# Antibody mutants against a spore germination protein

The target is a bacterial spore germination immunoglobulin-like domain-containing protein from Bacillaceae.

Target sequence: MKKAFMIISTVFILSACGNQPDKASDPITETTHDVYANFQNVDIQLENNQAIITGNVNASNDEFYFQVEQEDHILKEEEKVTVDGEWSDFSFRIDITDEMKELDEVVIVKMYTKGEDGKIINPNYIPLDLKEV

The binder is an antibody Fv, numbered sequentially along each chain.

Starting design: VH: QVQLVQSGAEVKKPGASVKVSCKASGYIFEDIYIHWVRQAPGQGLEWMGRIFINLGITKYAPRLQDRVTMTRDTSTSTVYMELSSLRSEDTAVYYCARYKNNKGGLAYWGQGTTVTVSS VL: DVVMTQSPLSLPVTLGQPASISCKSSQSLTVKSGRTLLNWFQQRPGQSPRRLIYEASNRASGVPDRFSGSGSGTDFTLKISRVEAEDVGVYYCMQTYAEPKTFGQGTRLEIK

Predicted starting complex, target first:
């Protein structure tokens, strides 16, 4: 069994709407619910020509998405992962293809959620170190 | 709308180092690759390397890997390319460039930075 | 390193006439999925390069339809159906299949 070791880099990106002025809010106005997905303890294991990604997620809508990219190409289109409750365990698998290993460019797993406008929120980038094995 | 603005021209002596900056505007800085390409006078283009800004992951041309370092400062939306142990052969215009990698997009190039290495 | 060889290196063209530029790679640029990792760039006098064609045959956004790319494997062609004065400059092919990424030596297009 080959194990891929990688430096786990979790990037929390604050999505801010620039140029919104700070105005006094009406206290009876209902606040909008924030959309978020926060990730912890992300681990990657290689098994049977698959990358197995596990970890913990706190997702406001009980879901997040992932996509597999390599520089200028989407290697695996967006896929939804449904999760259950705060800081629930998640697990998903990515088939390791010959194309992923054919090019020298790093393969990136992008995990994120979406706002109501469909905009990507809280992207987390996980490099797959397919050369170490 | 999307612009890459590079630092000004530099004159250096052999053996010195140069650090060229590339400041991005008009987009979210974190989701891009910045490439560095140089062009000696009257010559073609040479790829030097690239940085994936979100993670700071770099890849360098093997001919230059012992002398080139690429870094970023996400707080200022700026990437840097540093080339050490300069030689007269390093005299060139240095470009930063962003490929729009999701098909059909525009590639954006900085205006270029002239580095002259002379004794 | 993958060697990219362009021909001709100098291309004088009469305004309004077609132009054709060849680029040959020292190895195939086609991945198993069928994508061909070959790009074309234009550098006008005194300007930075701009991308014209990606993946051998796809025109980049904002590039006029008189530009077209073709080829696969090791042999590639950039065509300009009707050369205009603004097309003066140097054209480069670039491979992104293998590292280091490499450019052809350039083809200088001029109006005669």
């Amino acid at each position: 069994m080959k194990k891929a070791f990688m430096i786990i880099s979790t990037v929390f990106i604050l999505s801010a709407c620039g140029n919104q002025p700070d105005k006094a809010s009406d206290p009876i106005t209902e606040t909008t619910h924030d959309v978020y997905a926060n990730f912890q303890n992300v681990d990657i294991q290689l098994e049977n020509n698959q990358a197995i990604i596990t970890g913990n997620v706190n997702a406001s809508n009980d879901e997040f998405y992932f996509q597999v990219e390599q520089e200028d190409h989407i290697l695996k289109e967006e896929e939804k992962v449904t999760v259950d409750g705060e800081w629930s365990d998640f697990s998903f698998r990515i088939d390791i293809t010959d194309e992923m290993k054919e090019l020298d460019e790093v393969v990136i797993v992008k995990m994120y959620t979406k706002g109501e406008d469909g905009k990507i929120i809280n992207p987390n980038y996980i490099p797959l170190d397919l050369k170490e094995v | 709308q999307v612009q890459l603005v590079q630092s000004g021209a530099e004159v250096k002596k052999p053996g010195a180092s140069v650090k060229v900056s590339c400041k991005a505007s008009g987009y979210i800085f974190e989701d891009i690759y910045i490439h560095w390409v140089r062009q000696a006078p009257g010559q073609g283009l040479e790829w030097m390397g690239r940085i994936f800004i979100n993670l700071g992951i770099t890849k360098y041309a093997p001919r230059l890997q012992d002398r080139v370092t690429m870094t970023r400062d996400t707080s200022t939306s700026t990437v840097y390319m540093e080339l050490s142990s300069l030689r007269s052969e390093d005299t060139a215009v240095y470009y930063c460039a962003r490929y729009k990698n999701n098909k059909g997009g525009l590639a954006y190039w900085g205006q270029g930075t002239t580095v002259t290495v002379s004794s | 390193d993958v060697v990219m060889t362009q021909s001709p290196l100098s291309l004088p063209v009469t305004l309004g006439q077609p132009a054709s530029i060849s680029c040959k790679s020292s190895q195939s640029l086609t991945v198993k999925s069928g994508r061909t990792l070959l790009n074309w760039f234009q550098q006008r006098p005194g300007q930075s390069p701009r991308r014209l064609i990606y993946e051998a045959s796809n025109r980049a956004s904002g590039v006029p339809d008189r530009f077209s790319g073709s080829g696969s494997g090791t042999d590639f062609t950039l065509k300009i159906s009707r050369v205009e004065a603004e097309d003066v400059g140097v054209y480069y092919c670039m491979q992104t299949y293998a590292e280091p990424k490499t450019f052809g030596q350039g083809t200088r297009l001029e109006i005669k």

The target site spans an acidic strand and loop (E69 to I74), an acidic helix and loop (D98 to E105), and a hydrophobic patch (V106, I108, Y125, P127).

All structures and binding effects here are computed by a model, not measured in a laboratory. Each mutant is made from and compared with the parent, the best design so far.

## Mutant 1

Heavy Y33 lies against target E71, heavy I57 against target P127, and light L37 against target L103. What do heavy Y33L, heavy I57T and light L37Q do together?

Prediction: The modelled interaction gets weaker, and the parent stays. Light Q37 still meets target L103, but both heavy positions lose steady contact and the pose shifts. Lost packing is a plausible cause.

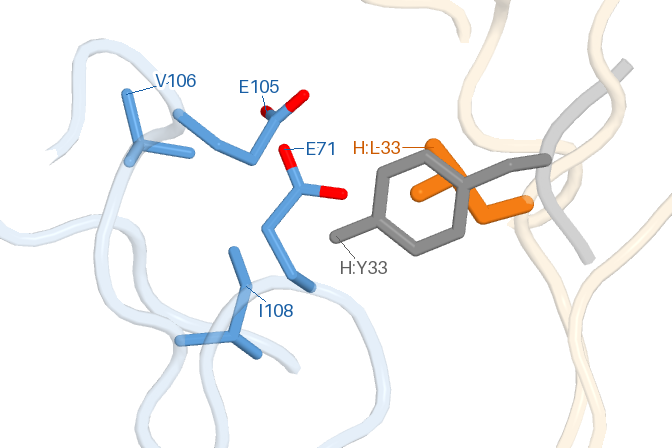
Heavy Y33L near target E71 and E105, with the old side chain gray, the new one orange and target residues blue. These views use one predicted model apiece and draw its polar contacts as dashes; the text counts only contacts that most of the models share.

## Mutant 2

Heavy F52, N54 and L55 surround target Y125, with the first also touching target I108 and the last target P127. How does combining heavy F52M, N54D and L55V affect binding?

Prediction: This mutant is predicted to bind worse and is dropped. Heavy D54 hydrogen-bonds to target Y125, but heavy M52 and V55 leave that ring for other nonpolar residues. The new contacts may not repay its lost hydrophobic cover.

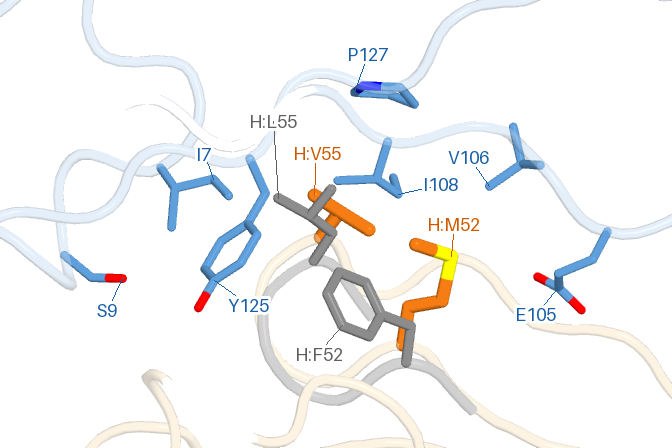
Heavy L55V and F52M with target I7, V106, I108, Y125 and P127.

## Mutant 3

Heavy I32 has no stable partner on the target. What follows from heavy I32R?

Prediction: A predicted gain makes this the new parent. Heavy R32 forms salt bridges with target E69 and D72, which probably outweigh repulsion from nearby target K110.

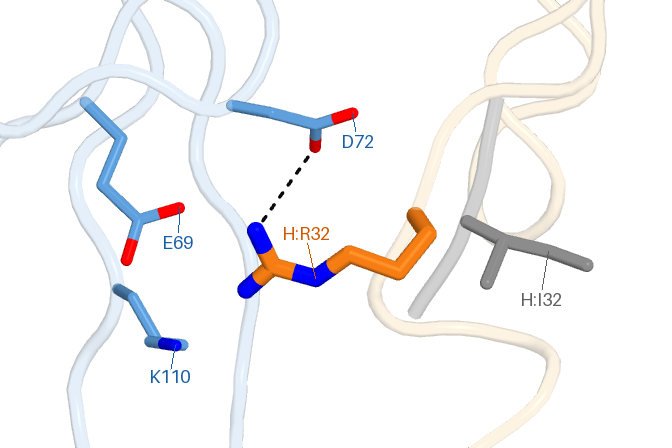
Heavy I32R with target E69, D72 and K110.

## Mutant 4

Heavy R32 pairs with target E69 and D72, close to target K110. What does heavy R32S do?

Prediction: The predicted effect is negative, so arginine stays. Serine, like isoleucine, makes no lasting contact, suggesting that this position needs reach and positive charge.

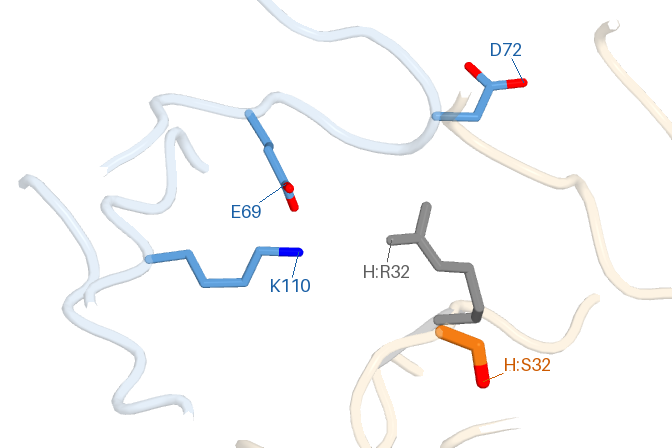
Heavy R32S with target E69, D72 and K110.

## Mutant 5

Heavy L55 rests on target P127. How does heavy L55W fare?

Prediction: Modelled binding is about the same, and leucine remains. Tryptophan also covers target I108, Y125 and I126, yet the extra surface brings no evident benefit.

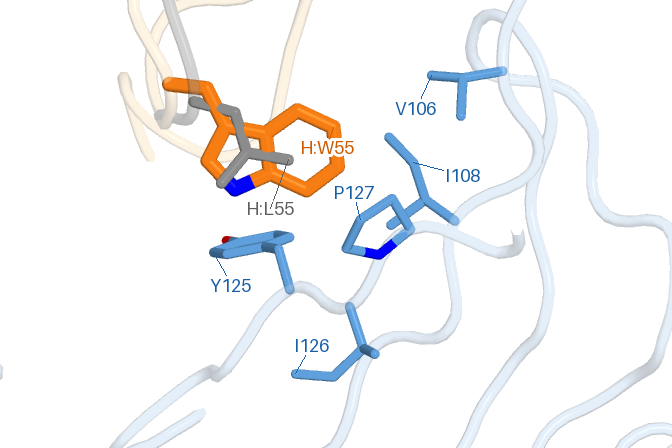
Heavy L55W with target I108, Y125, I126 and P127.

## Mutant 6

Light R35 lies against target H73, hydrogen-bonds to it, and forms a salt bridge with target E99. What happens with light R35S?

Prediction: The predicted loss is large, and the parent is kept. No reliable pose emerges, so the new contacts are unknown. Serine presumably lacks the length and charge to link the two acidic stretches.

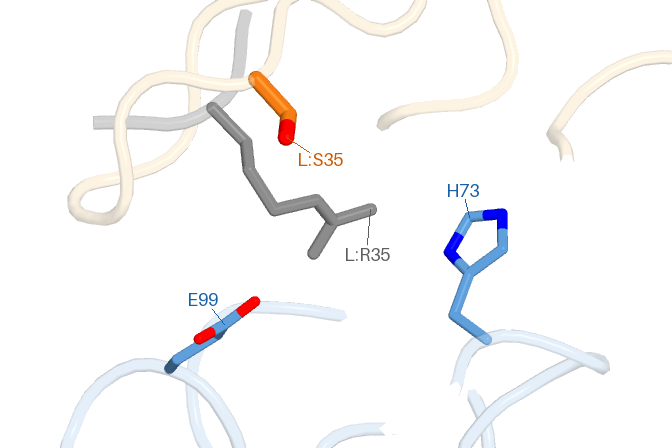
Light R35S with target H73 and E99.

## Mutant 7

Light K32 touches target D98 and bonds through its backbone to target E102. Light Y97 hydrogen-bonds to target E102 and lies against it and L103. Light E99 sits near target E71, D104 and E105. What do light K32S, Y97R and E99N do together?

Prediction: This mutant is predicted to bind far more tightly and becomes the parent. Light S32 hydrogen-bonds to target E102 and the backbone of target E99. Light R97 bonds to the backbone of target E102, and light N99 to target E105 and the backbone of target D104. Light K101 gains a salt bridge with target E105. Removing an acid from among acids probably helps, though no mutation can be credited alone.

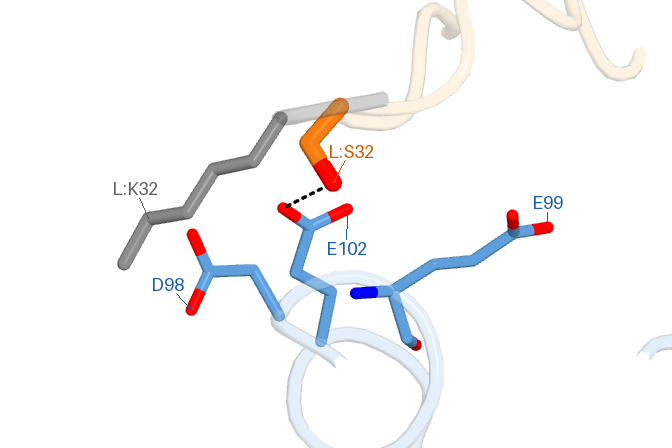
Light K32S with target D98, E99 and E102.

## Mutant 8

Light S32 hydrogen-bonds to target E99 and E102. What is the effect of light S32R?

Prediction: Predicted binding holds level, so serine stays. Arginine keeps the backbone bond to target E102 and leans on target D98 and E102, perhaps offsetting the lost hydrogen bonds.

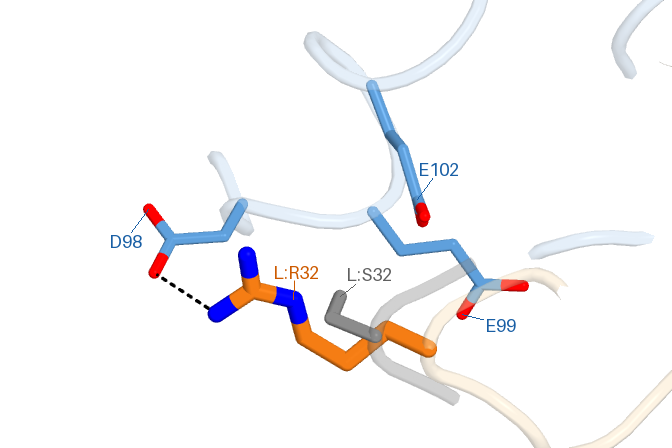
Light S32R with target D98, E99 and E102.

## Mutant 9

Heavy R50 forms a salt bridge with target E105. How does heavy R50N compare?

Prediction: The modelled interaction gets stronger, giving a new parent. Heavy N50 hydrogen-bonds to both target E71 and E105, while heavy I57 and K59 settle against target V106 and D104, respectively. The compact amide may let the surfaces fit more closely.

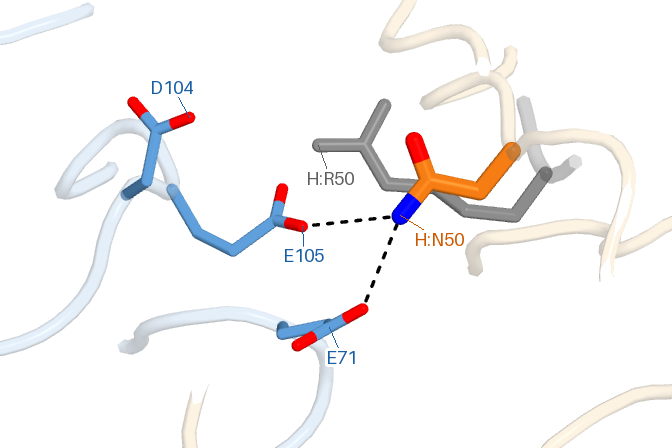
Heavy R50N with target E71, D104 and E105.

## Mutant 10

Heavy Y33 and Y99 press against target E71 and D72, while light R35 links target H73 and E99. What comes of heavy Y33V, heavy Y99K and light R35N?

Prediction: Binding is predicted to be much weaker, and the parent stands. Heavy V33 keeps its contacts and heavy K99 pairs with target E71, but light N35 only grazes target E99. Heavy N102 also loses its hydrogen bonds to target D72, H73 and I74. Given mutant 6, losing light R35 likely contributes.

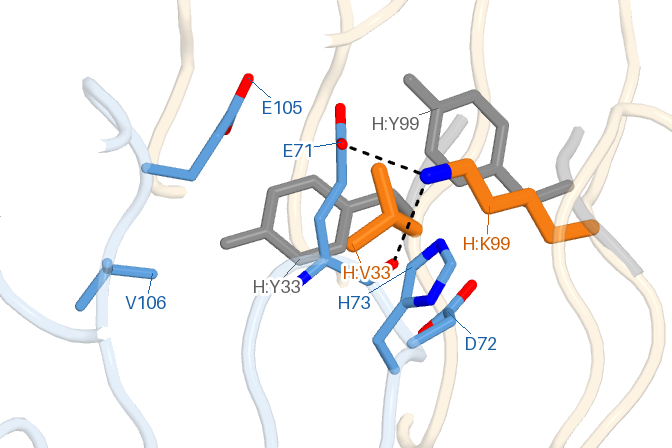
Heavy Y33V and Y99K with target E71, D72 and H73.

## Mutant 11

Heavy L55 now contacts target Y125 and P127. What does heavy L55F do?

Prediction: It is predicted to bind worse, so leucine is retained. Phenylalanine reaches the same target residues as tryptophan did in an earlier parent, and these contacts do not explain the decline.

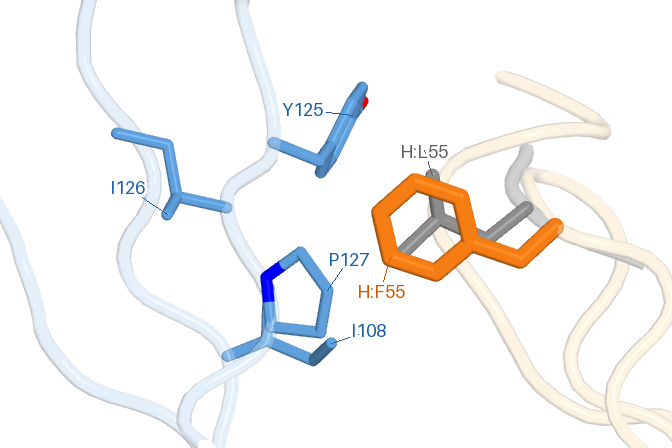
Heavy L55F with target I108, Y125, I126 and P127.

## Mutant 12

Light S32 bonds to target E99 and E102. What changes with light S32T?

Prediction: There is little predicted change, and the parent stays. Threonine's similar hydroxyl probably suffices: the bonds to target E102 survive, and contact with target D98 replaces the bond to target E99.

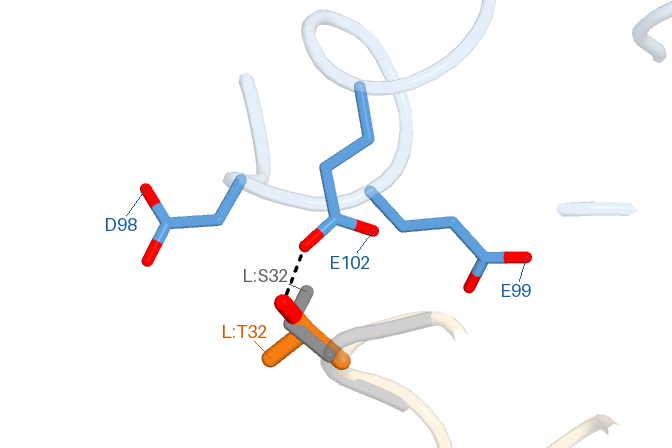
Light S32T with target D98, E99 and E102.

## Mutant 13

Heavy E30 brushes target Y125, heavy N54 rests on it, and heavy N102 hydrogen-bonds to target D72, H73 and I74. How do heavy E30D, N54P and N102D fare together?

Prediction: The predicted effect is roughly neutral, and none is carried forward. Heavy P54 and D102 preserve the old contacts. A new bond from the backbone of heavy D30 to target Y125 may balance the lost salt bridge between heavy R32 and target D72.

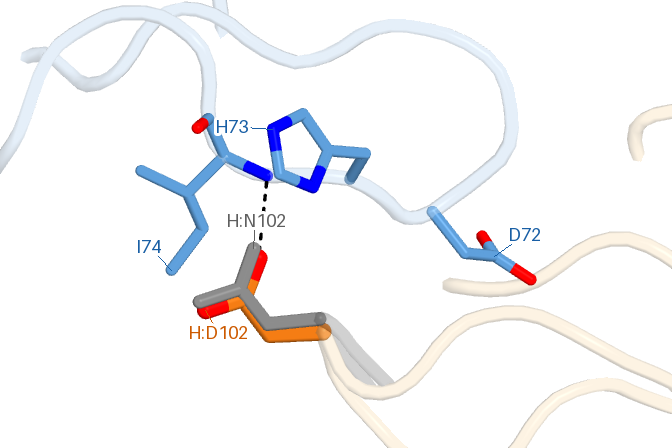
Heavy N102D with target D72, H73 and I74.

## Mutant 14

Heavy R32 pairs with target E69 and D72, heavy F52 covers target I108 and Y125, and heavy Y99 meets target E71 and D72. What results from heavy R32Q, F52L and Y99Q?

Prediction: A large predicted loss leaves the parent in place. Heavy Q32 has no steady partner and heavy L52 retains only target I108, although heavy Q99 bonds to the backbone of target E71. Mutant 4 suggests that the missing salt bridges are part of the cost.

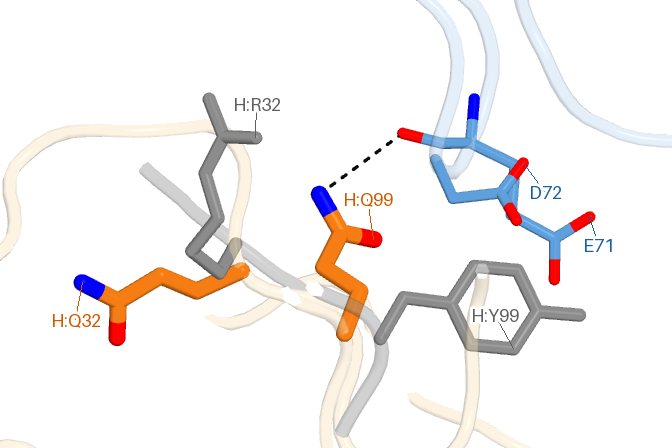
Heavy Y99Q and R32Q with target E71 and D72, the old binder overlaid on the new pose.

## What the target wants

The best design is mutant 9, predicted to bind far better than the start. It carries heavy I32R and R50N with light K32S, Y97R and E99N.

Final design: VH: QVQLVQSGAEVKKPGASVKVSCKASGYIFEDRYIHWVRQAPGQGLEWMGNIFINLGITKYAPRLQDRVTMTRDTSTSTVYMELSSLRSEDTAVYYCARYKNNKGGLAYWGQGTTVTVSS VL: DVVMTQSPLSLPVTLGQPASISCKSSQSLTVSSGRTLLNWFQQRPGQSPRRLIYEASNRASGVPDRFSGSGSGTDFTLKISRVEAEDVGVYYCMQTRANPKTFGQGTRLEIK

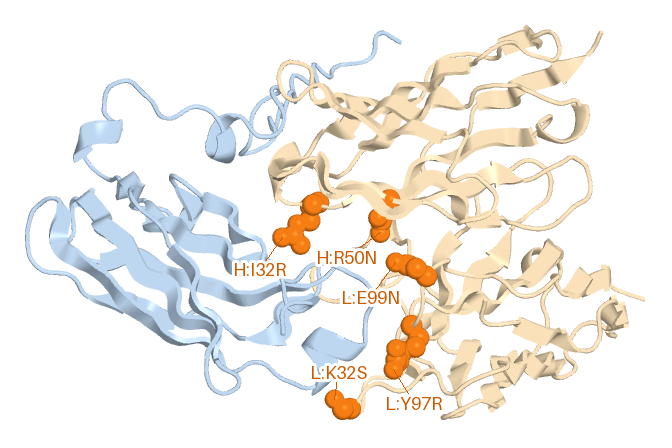
The final complex, with the target pale blue, the binder pale orange and side chains that differ from the start as orange spheres.

The predictions favor arginine at heavy 32, facing target E69 and D72, and at light 35, spanning target H73 and E99. Positive charge is not preferred everywhere: at heavy 50, they favor asparagine shared between target E71 and E105. Light S32, R97 and N99 are favored as a set along the acidic helix and loop, with threonine or arginine tolerated at light 32.

Heavy Y33, F52 and Y99 supply aromatic packing, though their replacements appear only in combinations. Leucine suffices at heavy 55, where larger rings bring no predicted gain. The predictions argue against short neutral side chains at heavy 32 or light 35 and, less directly, against an acid at light 99 or uncovering target Y125.